# Reading a nanobody interface on a Providencia metal-binding protein

The surface this nanobody covers is mostly loop, edged by helix. It belongs to a metal-binding protein from Providencia and presents cysteines, methionines and stretches of exposed backbone. Every structure and outcome here is a computed prediction, untested by experiment.

Target: MKKFMLGGMLLLSFSALSQVESVELYKDVNCGCCQLWGDAIQKAGYNVVVNEVDYNELNQLNDELKVPYDLRSCHIAKYKGKVIVGHVPVSNLASIDSLPDDAIGISVPGMPIGSLGMEQPSGATQPYSVVTFKTNGERY

Starting nanobody: QLQLVESGGGLVQAGGSLRLSCTASGSAFAMGWFRQGPGKEREFVALILWSDGGTYYADSVKGRFTISRDNAKNTLYLQMNSLKSEDTAVYYCAALRWGEPFYDVWGKGTRVTVSS

Structure prediction before any mutation:
């Protein structure tokens, strides 16, 4: 008797949530900056699903997703059918639908000091670019 | 375990020069120098990326300090020129390992005193 009432309300909640596009984050279990990036994205209102992989599996995923070697980072995410490599700002996720139709994804290569998830208490930053890439590793 | 050992600190007259060294027991994603002056919080001085040698400096030291490295010796350098009394501090070598959000390996520091 009690399960039916509670189950009905939970089912409605789950159905509504299942329609929200998720950010699928792939990171090593020991990657602290990857975790901070994921936390920042979630705080900004995204539904983040964490998939823990080791670095060998992450290398294989980079290869499968055709991420150019010089655009790689410590983590990968998938969002709205696009590949998100590394410490990409929230603003770039918010504008993901503005990418060209032939874009595979965007990347912040490496772990730039001061990028999202790499913020320093000193406020130190280094310049970095958000790179949009497409088939065969071509860039815009 | 990555270990960092600084050397080269000492007493120098204002306007003088000093070269700090930091020997690392291995490689890192980035290495840099920080300093802590009397009664002050620790502050960033300079960094160098191991991947491409890119450098970045705090505004207070731009044009006076140069960070460099010798890969064969696993050694980081800080050449400090045109020293000022404000540069008096304990200077720390630090390393940022891949996947770490903060500098997670620190040397014990080397003291620099700039006399006026």
């Amino acid at each position: 008797m009690k399960k039916f009432m509670l189950g009905g309300m939970l089912l409605l909640s789950f159905s509504a949530l299942s329609q929200v596009e998720s950010v699928e984050l792939y990171k090593d279990v020991n990657c602290g900056c990857c975790q901070l990036w994921g936390d920042a994205i979630q705080k900004a209102g995204y539904n983040v699903v964490v998939n823990e992989v080791d670095y060998n599996e992450l290398n294989q995923l980079n290869d499968e997703l055709k991420v150019p070697y010089d655009l790689r980072s410590c983590h990968i995410a998938k969002y709205k059918g696009k590949v998100i490599v590394g410490h990409v700002p929230v603003s770039n996720l918010a504008s993901i639908d503005s990418l060209p139709d032939d874009a595979i994804g965007i990347s912040v290569p490496g772990m730039p000091i001061g990028s999202l998830g790499m913020e320093q208490p000193s406020g130190a930053t280094q310049p970095y670019s958000v790179v949009t890439f497409k088939t065969n590793g071509e860039r815009y | 375990q990555l270990q960092l050992v600084e050397s080269g600190g000492g007493l120098v007259q204002a306007g003088g020069s000093l070269r700090l060294s930091c020997t690392a027991s291995g490689s890192a994603f980035a290495m840099g120098w920080f300093r802590q002056g009397p009664g002050k919080e620790r502050e960033f001085v300079a960094l160098i990326l191991w991947s491409d040698g890119g450098t970045y400096y705090a505004d207070s030291v731009k044009g006076r300090f140069t960070i460099s490295r010798d890969n064969a010796k696993n050694t980081l350098y800080l050449q400090m020129n045109s020293l000022k009394s404000e540069d008096t501090a304990v200077y720390y070598c630090a390393a940022l390992r891949w996947g770490e959000p903060f500098y997670d390996v620190w040397g014990k520091g080397t003291r620099v005193t700039v006399s006026s």

Each mutant is made from, and compared with, the best design so far, called the baseline. All mutations are in the binder.

## 1. Trp98 to Ser

Q: After Trp98 to Ser, how well does this nanobody bind?

A: Less well than before, by prediction. Trp98 lies against the target's Tyr55, Ser73, Cys74, Gly110 and Met111. Serine is probably too small to span that patch, and the mutant has no reliable pose.

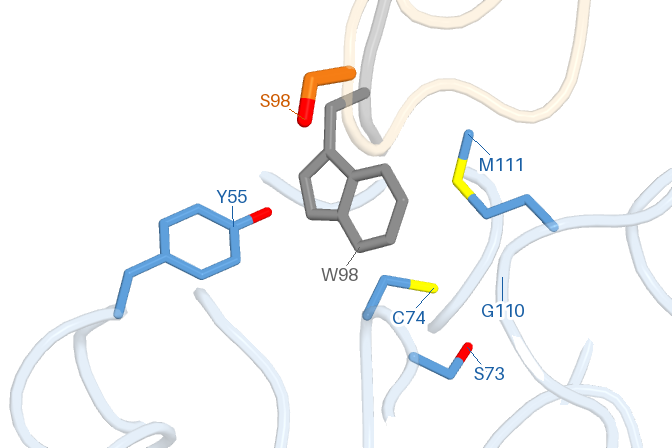
Trp98 (gray) to Ser (orange), laid onto the baseline pose, with target Tyr55, Cys74 and Met111 in blue. The close-ups each come from a single predicted structure, whose polar contacts are dashed; only those that persist from model to model count as bonds in the text.

## 2. Phe102 to Gln

Q: Consider Phe102 to Gln. Does it raise, lower, or preserve binding?

A: It is predicted to preserve it. The ring rests on target Leu36 and Pro121. Glutamine keeps Pro121 and hydrogen-bonds to the backbone of target Glu119, which may offset the lost packing. The baseline keeps Phe102.

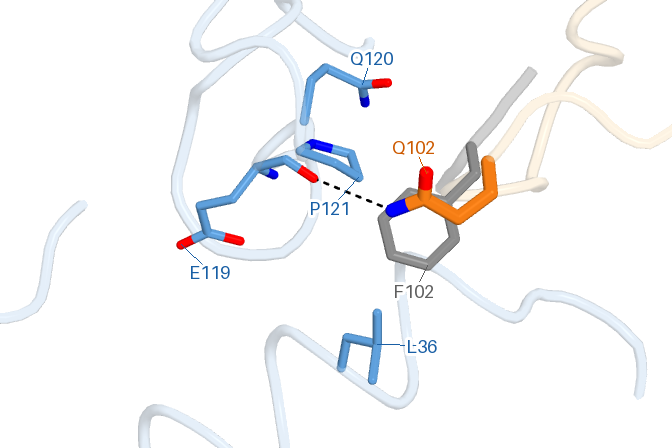
Phe102 to Gln, with target Leu36, Glu119 and Pro121.

## 3. Trp98 to Glu

Q: Can you tell whether Trp98 to Glu damages the interface?

A: Yes, modelled binding suffers. The mutant cannot be placed with confidence. A charged carboxylate seems a poor substitute for a broad ring against target Cys74 and Met111.

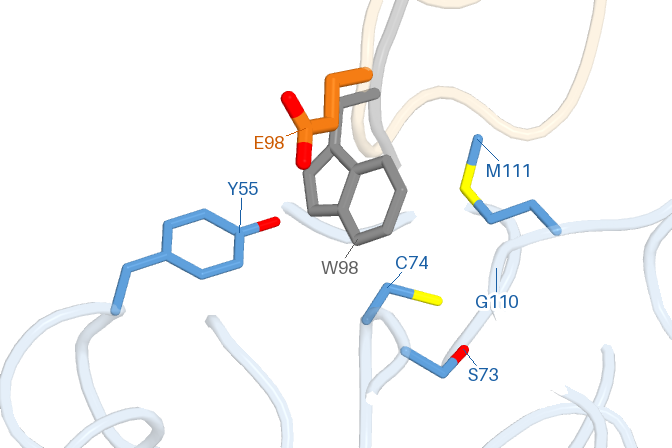
Trp98 to Glu, laid onto the baseline pose, with target Tyr55, Cys74 and Met111.

## 4. Gly99 to Asp

Q: Can we order Gly99 to Asp without worrying about losing binding?

A: No, predicted binding drops. The backbone of Gly99 hydrogen-bonds to that of target Gly32 and Cys33. So close an approach may leave little room for a side chain, though the mutant's pose is uncertain.

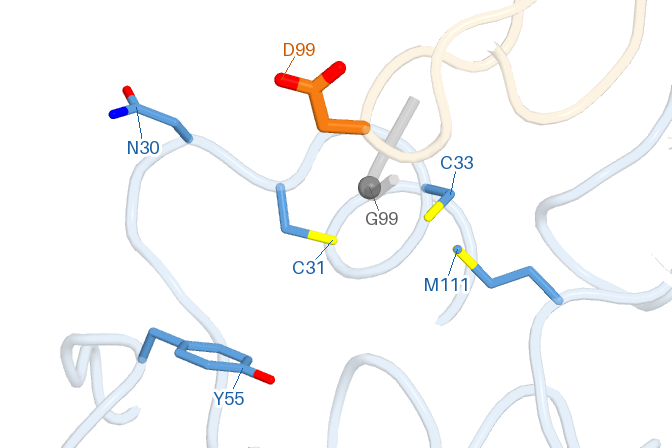
Gly99 to Asp, with target Asn30, Cys31 and Cys33.

## 5. Trp98 to Gly

Q: Does Trp98 to Gly sacrifice binding strength?

A: Yes, computed strength falls. Glycine leaves no side chain to cover the target patch around Cys74 and Met111, and no dependable pose emerges.

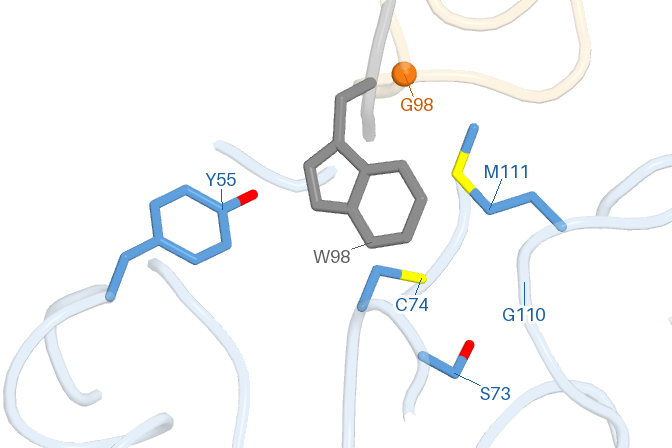
Trp98 to Gly, laid onto the baseline pose, with target Cys74, Gly110 and Met111.

## 6. Leu49 to Val

Q: After Leu49 to Val, how well does the nanobody bind?

A: Better than before, by prediction. Leucine only grazes target Gln126, whereas valine packs against it. The shorter side chain, branched nearer the backbone, apparently fits this spot more snugly. Val49 joins the baseline.

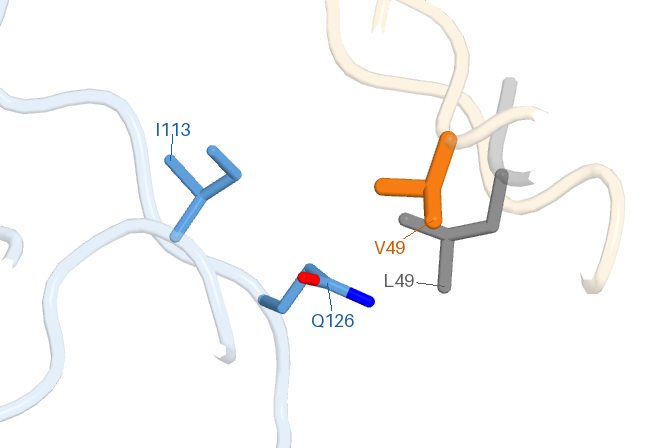
Leu49 to Val, with target Ile113 and Gln126.

## 7. Trp98 to Met

Q: Consider Trp98 to Met. Does it raise, lower, or preserve binding?

A: It lowers predicted binding sharply. In this baseline, Trp98 meets target Ser73, Cys74, Gly110 and Met111, while the mutant has no trustworthy pose. Methionine is nonpolar but thin and flexible, which suggests that the ring's breadth and rigidity matter.

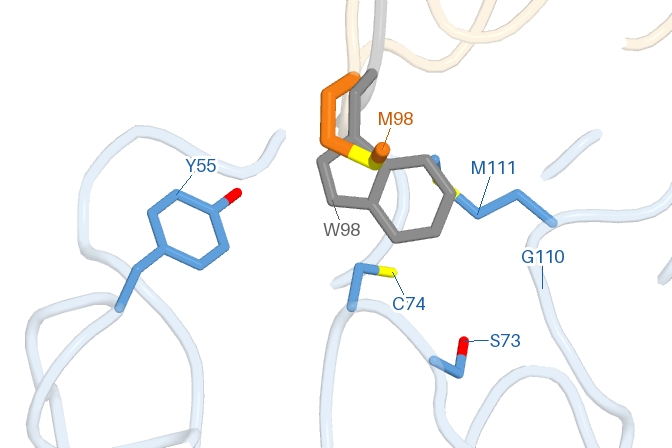
Trp98 to Met, with target Ser73, Cys74, Gly110 and Met111.

## 8. Tyr56 to Trp

Q: Would you say Tyr56 to Trp damages the interface?

A: No, modelled binding benefits greatly. Tyrosine sits on target Gln126 and Pro127, whereas tryptophan lies along Gly123, Ala124 and Thr125. These small residues leave the loop's backbone accessible, plausibly suiting a larger flat ring. Trp56 is carried forward.

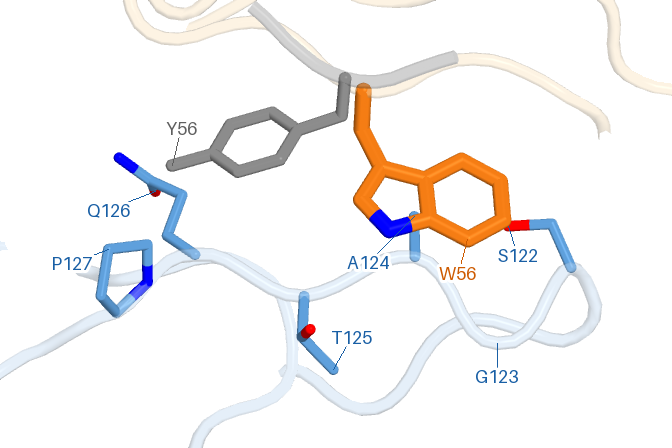
Tyr56 to Trp, with the target loop from Ser122 to Pro127.

## 9. Leu96 to Ile and Tyr103 to Phe

Q: Can we order Leu96 to Ile with Tyr103 to Phe without fear of losing binding?

A: Yes, binding is expected to improve. Position 96 gives up packing on target Met118 and only brushes Ile113 and Gln120, while the binder's Phe29 picks up Met118. Either ring at 103 scarcely reaches Gln120. These contacts do not clearly explain the gain, and neither mutation can be credited alone. Both enter the baseline.

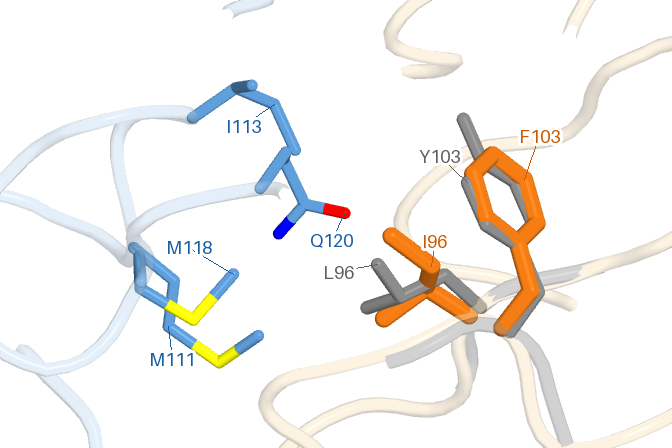
Leu96 to Ile and Tyr103 to Phe, with target Ile113, Met118 and Gln120.

## 10. Trp98 to Met and Gly99 to Ser

Q: Does pairing Trp98 to Met with Gly99 to Ser sacrifice strength?

A: Yes, a great deal of predicted strength is lost. The original pair supplies packing on target Cys74, Gly110 and Met111 and backbone bonds to Gly32 and Cys33. The mutant cannot be reliably placed. Met98 alone is very costly in an earlier baseline, so serine's share is unclear.

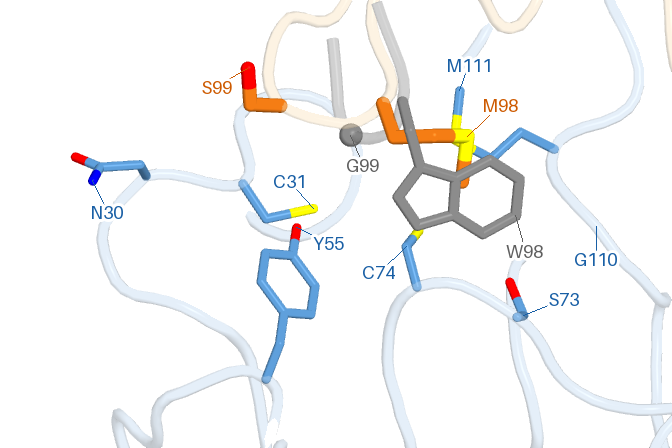
Trp98 to Met and Gly99 to Ser, laid onto the baseline pose, with target Cys31, Cys74 and Met111.

## 11. Gly99 to Leu

Q: After Gly99 to Leu, how well does the nanobody bind?

A: It is predicted to bind less well. Leucine keeps the backbone bonds to target Gly32 and Cys33 and adds packing on Cys31 and Cys74. However, the binder's Trp98 loses Cys74 and Gly110, so the new side chain appears to crowd its neighbour.

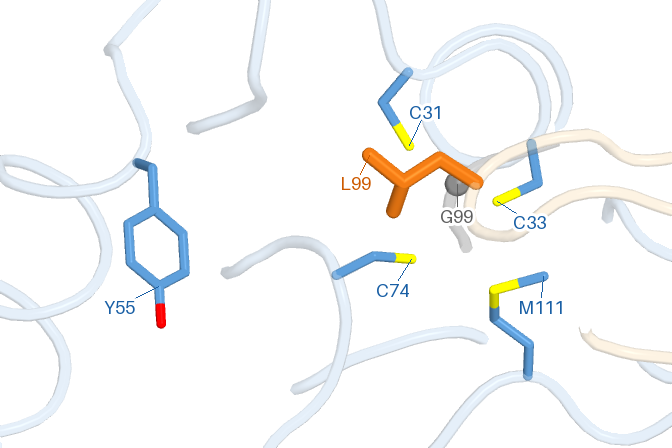
Gly99 to Leu, with target Cys31, Cys33 and Cys74.

## 12. Asp52 to Gly

Q: Consider Asp52 to Gly. Does binding rise, fall, or hold?

A: Computed binding falls. Aspartate only skims target Gln126, and glycine makes no consistent contact. So small a difference hardly explains the result, although glycine might loosen the binder's loop.

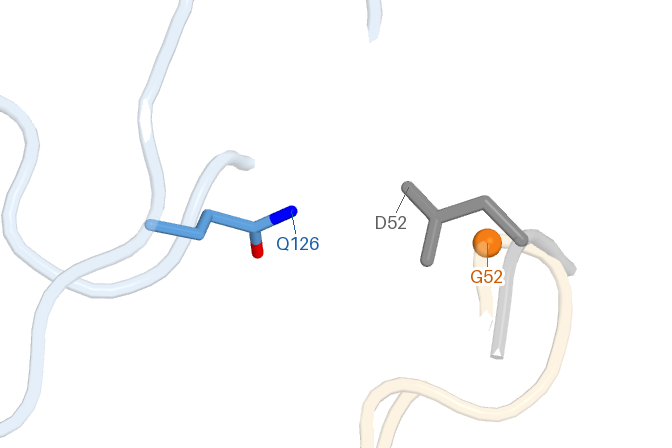
Asp52 to Gly, with target Gln126.

## 13. Trp56 to Leu and Arg97 to Gln

Q: Can you tell whether Trp56 to Leu with Arg97 to Gln damages the interface?

A: Yes, predicted binding suffers. In this baseline, Trp56 covers target Gly123 and Ala124. Leucine instead meets Ile113, Ala124 and Thr125, and the binder's Phe29 loses Met118. Position 97 hardly touches target Met111 either way. Losing the flat ring is a plausible cause, but the two mutations are not separated.

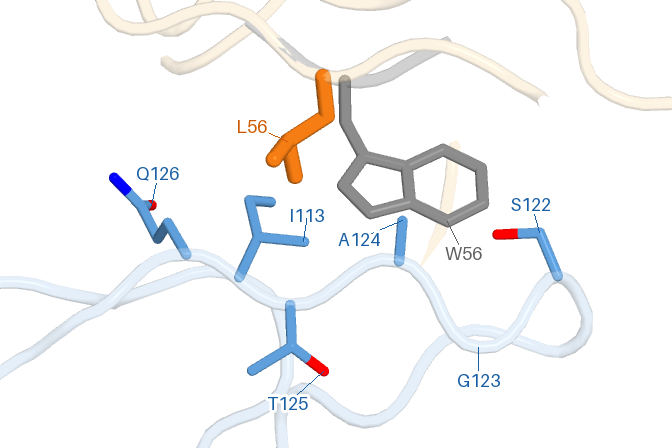
Trp56 to Leu, with target Ile113, Gly123, Ala124 and Thr125.

## 14. Phe29 to Leu

Q: Can we order Phe29 to Leu without worrying about binding?

A: No, binding is expected to drop. Phenylalanine bridges the target's nonpolar Met111, Ile113 and Met118, while the smaller leucine reaches only Met111. The binder's Trp98 also trades target Gly110 for Tyr55. Reach across this cluster seems to matter.

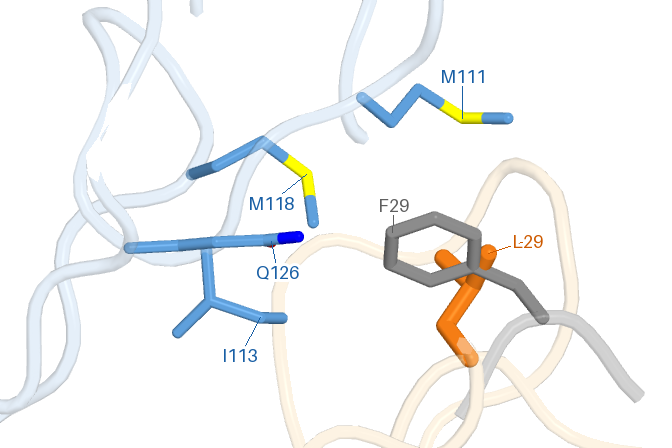
Phe29 to Leu, with target Met111, Ile113 and Met118.

## 15. Pro101 to Glu

Q: Does Pro101 to Glu sacrifice binding strength?

A: Yes, modelled strength falls steeply. Proline nestles against target Gly32, Cys33 and Leu36, and its backbone hydrogen-bonds to Gln120. The mutant gives no convincing pose. Glutamate probably both relaxes the loop and brings charge to a nonpolar contact.

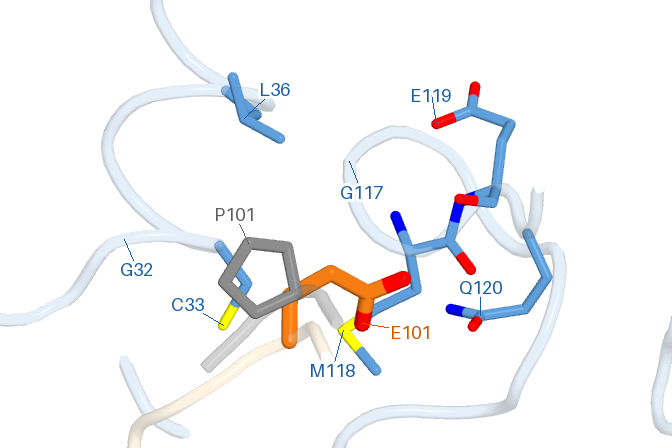
Pro101 to Glu, laid onto the baseline pose, with target Cys33, Leu36 and Gln120.

## 16. Phe29 to Gly and Val49 to Ile

Q: After Phe29 to Gly and Val49 to Ile, how well does the nanobody bind?

A: Far less well, by prediction. Position 29 loses its hold on target Met111, Ile113 and Met118, while Ile49 keeps target Gln126 and adds Ile113. The missing ring is the likelier cause, given the Leu29 mutant, but Ile49 is not tested alone.

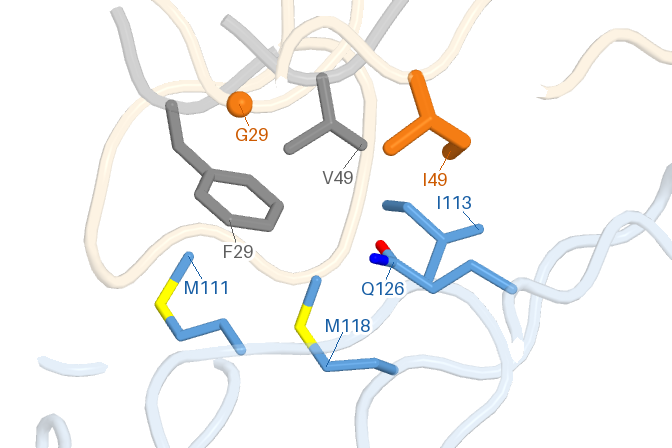
Phe29 to Gly and Val49 to Ile, with target Met111, Ile113, Met118 and Gln126.

## 17. Glu100 to Asp and Phe102 to Thr

Q: Consider Glu100 to Asp with Phe102 to Thr. Does the pair raise, lower, or preserve binding?

A: It preserves predicted binding. Either acid at 100 makes only glancing contacts, including target Cys33, Met111 and Met118. Thr102 exchanges packing on target Leu36 and Pro121 for a hydrogen bond to Gln120, and the binder's Phe29 loses Met118. As with Gln102, a polar bond may compensate. The baseline stays unchanged.

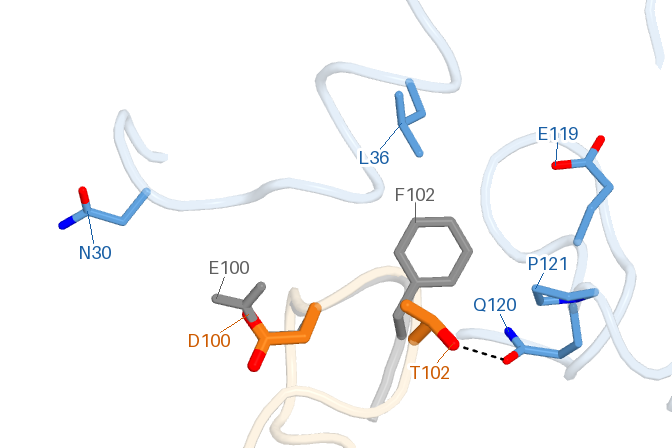
Glu100 to Asp and Phe102 to Thr, with target Asn30, Leu36, Gln120 and Pro121.

## What this target wants

The best design of the series carries Leu49 to Val, Tyr56 to Trp, Leu96 to Ile and Tyr103 to Phe. It is predicted to bind far better than the start, with a confidently modelled interface.

Final nanobody: QLQLVESGGGLVQAGGSLRLSCTASGSAFAMGWFRQGPGKEREFVALIVWSDGGTWYADSVKGRFTISRDNAKNTLYLQMNSLKSEDTAVYYCAAIRWGEPFFDVWGKGTRVTVSS

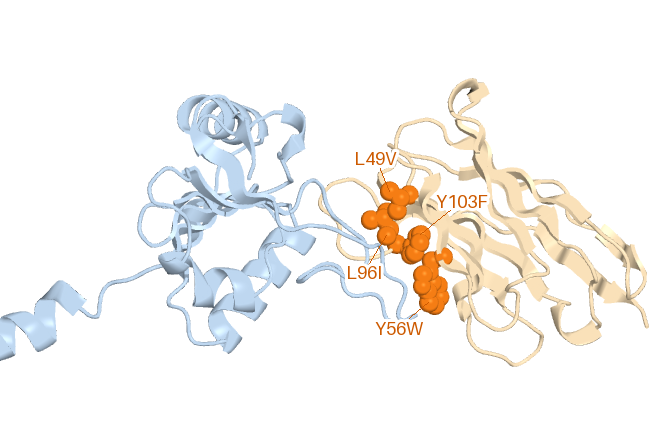
The final complex, with the target pale blue, the binder pale orange and side chains that differ from the start as orange spheres.

The predictions favor a binder loop with a broad tryptophan at 98 against target Cys74, Gly110 and Met111, a glycine at 99 bonding to the backbone of Gly32 and Cys33, and a proline at 101 against Leu36. Around that core, they favor Phe29 across the target's Met111, Ile113 and Met118, Trp56 along its Gly123 and Ala124, and a compact Val49 beside its Gln126.

Elsewhere in the binder, Ile96 and Phe103 are favored as a pair, and position 102 tolerates the hydrogen-bonding side chains tried. The predictions argue against giving up the rings at 29 or 98, and probably 56, adding a side chain at 99, putting glutamate at 101, or trimming Asp52 to glycine.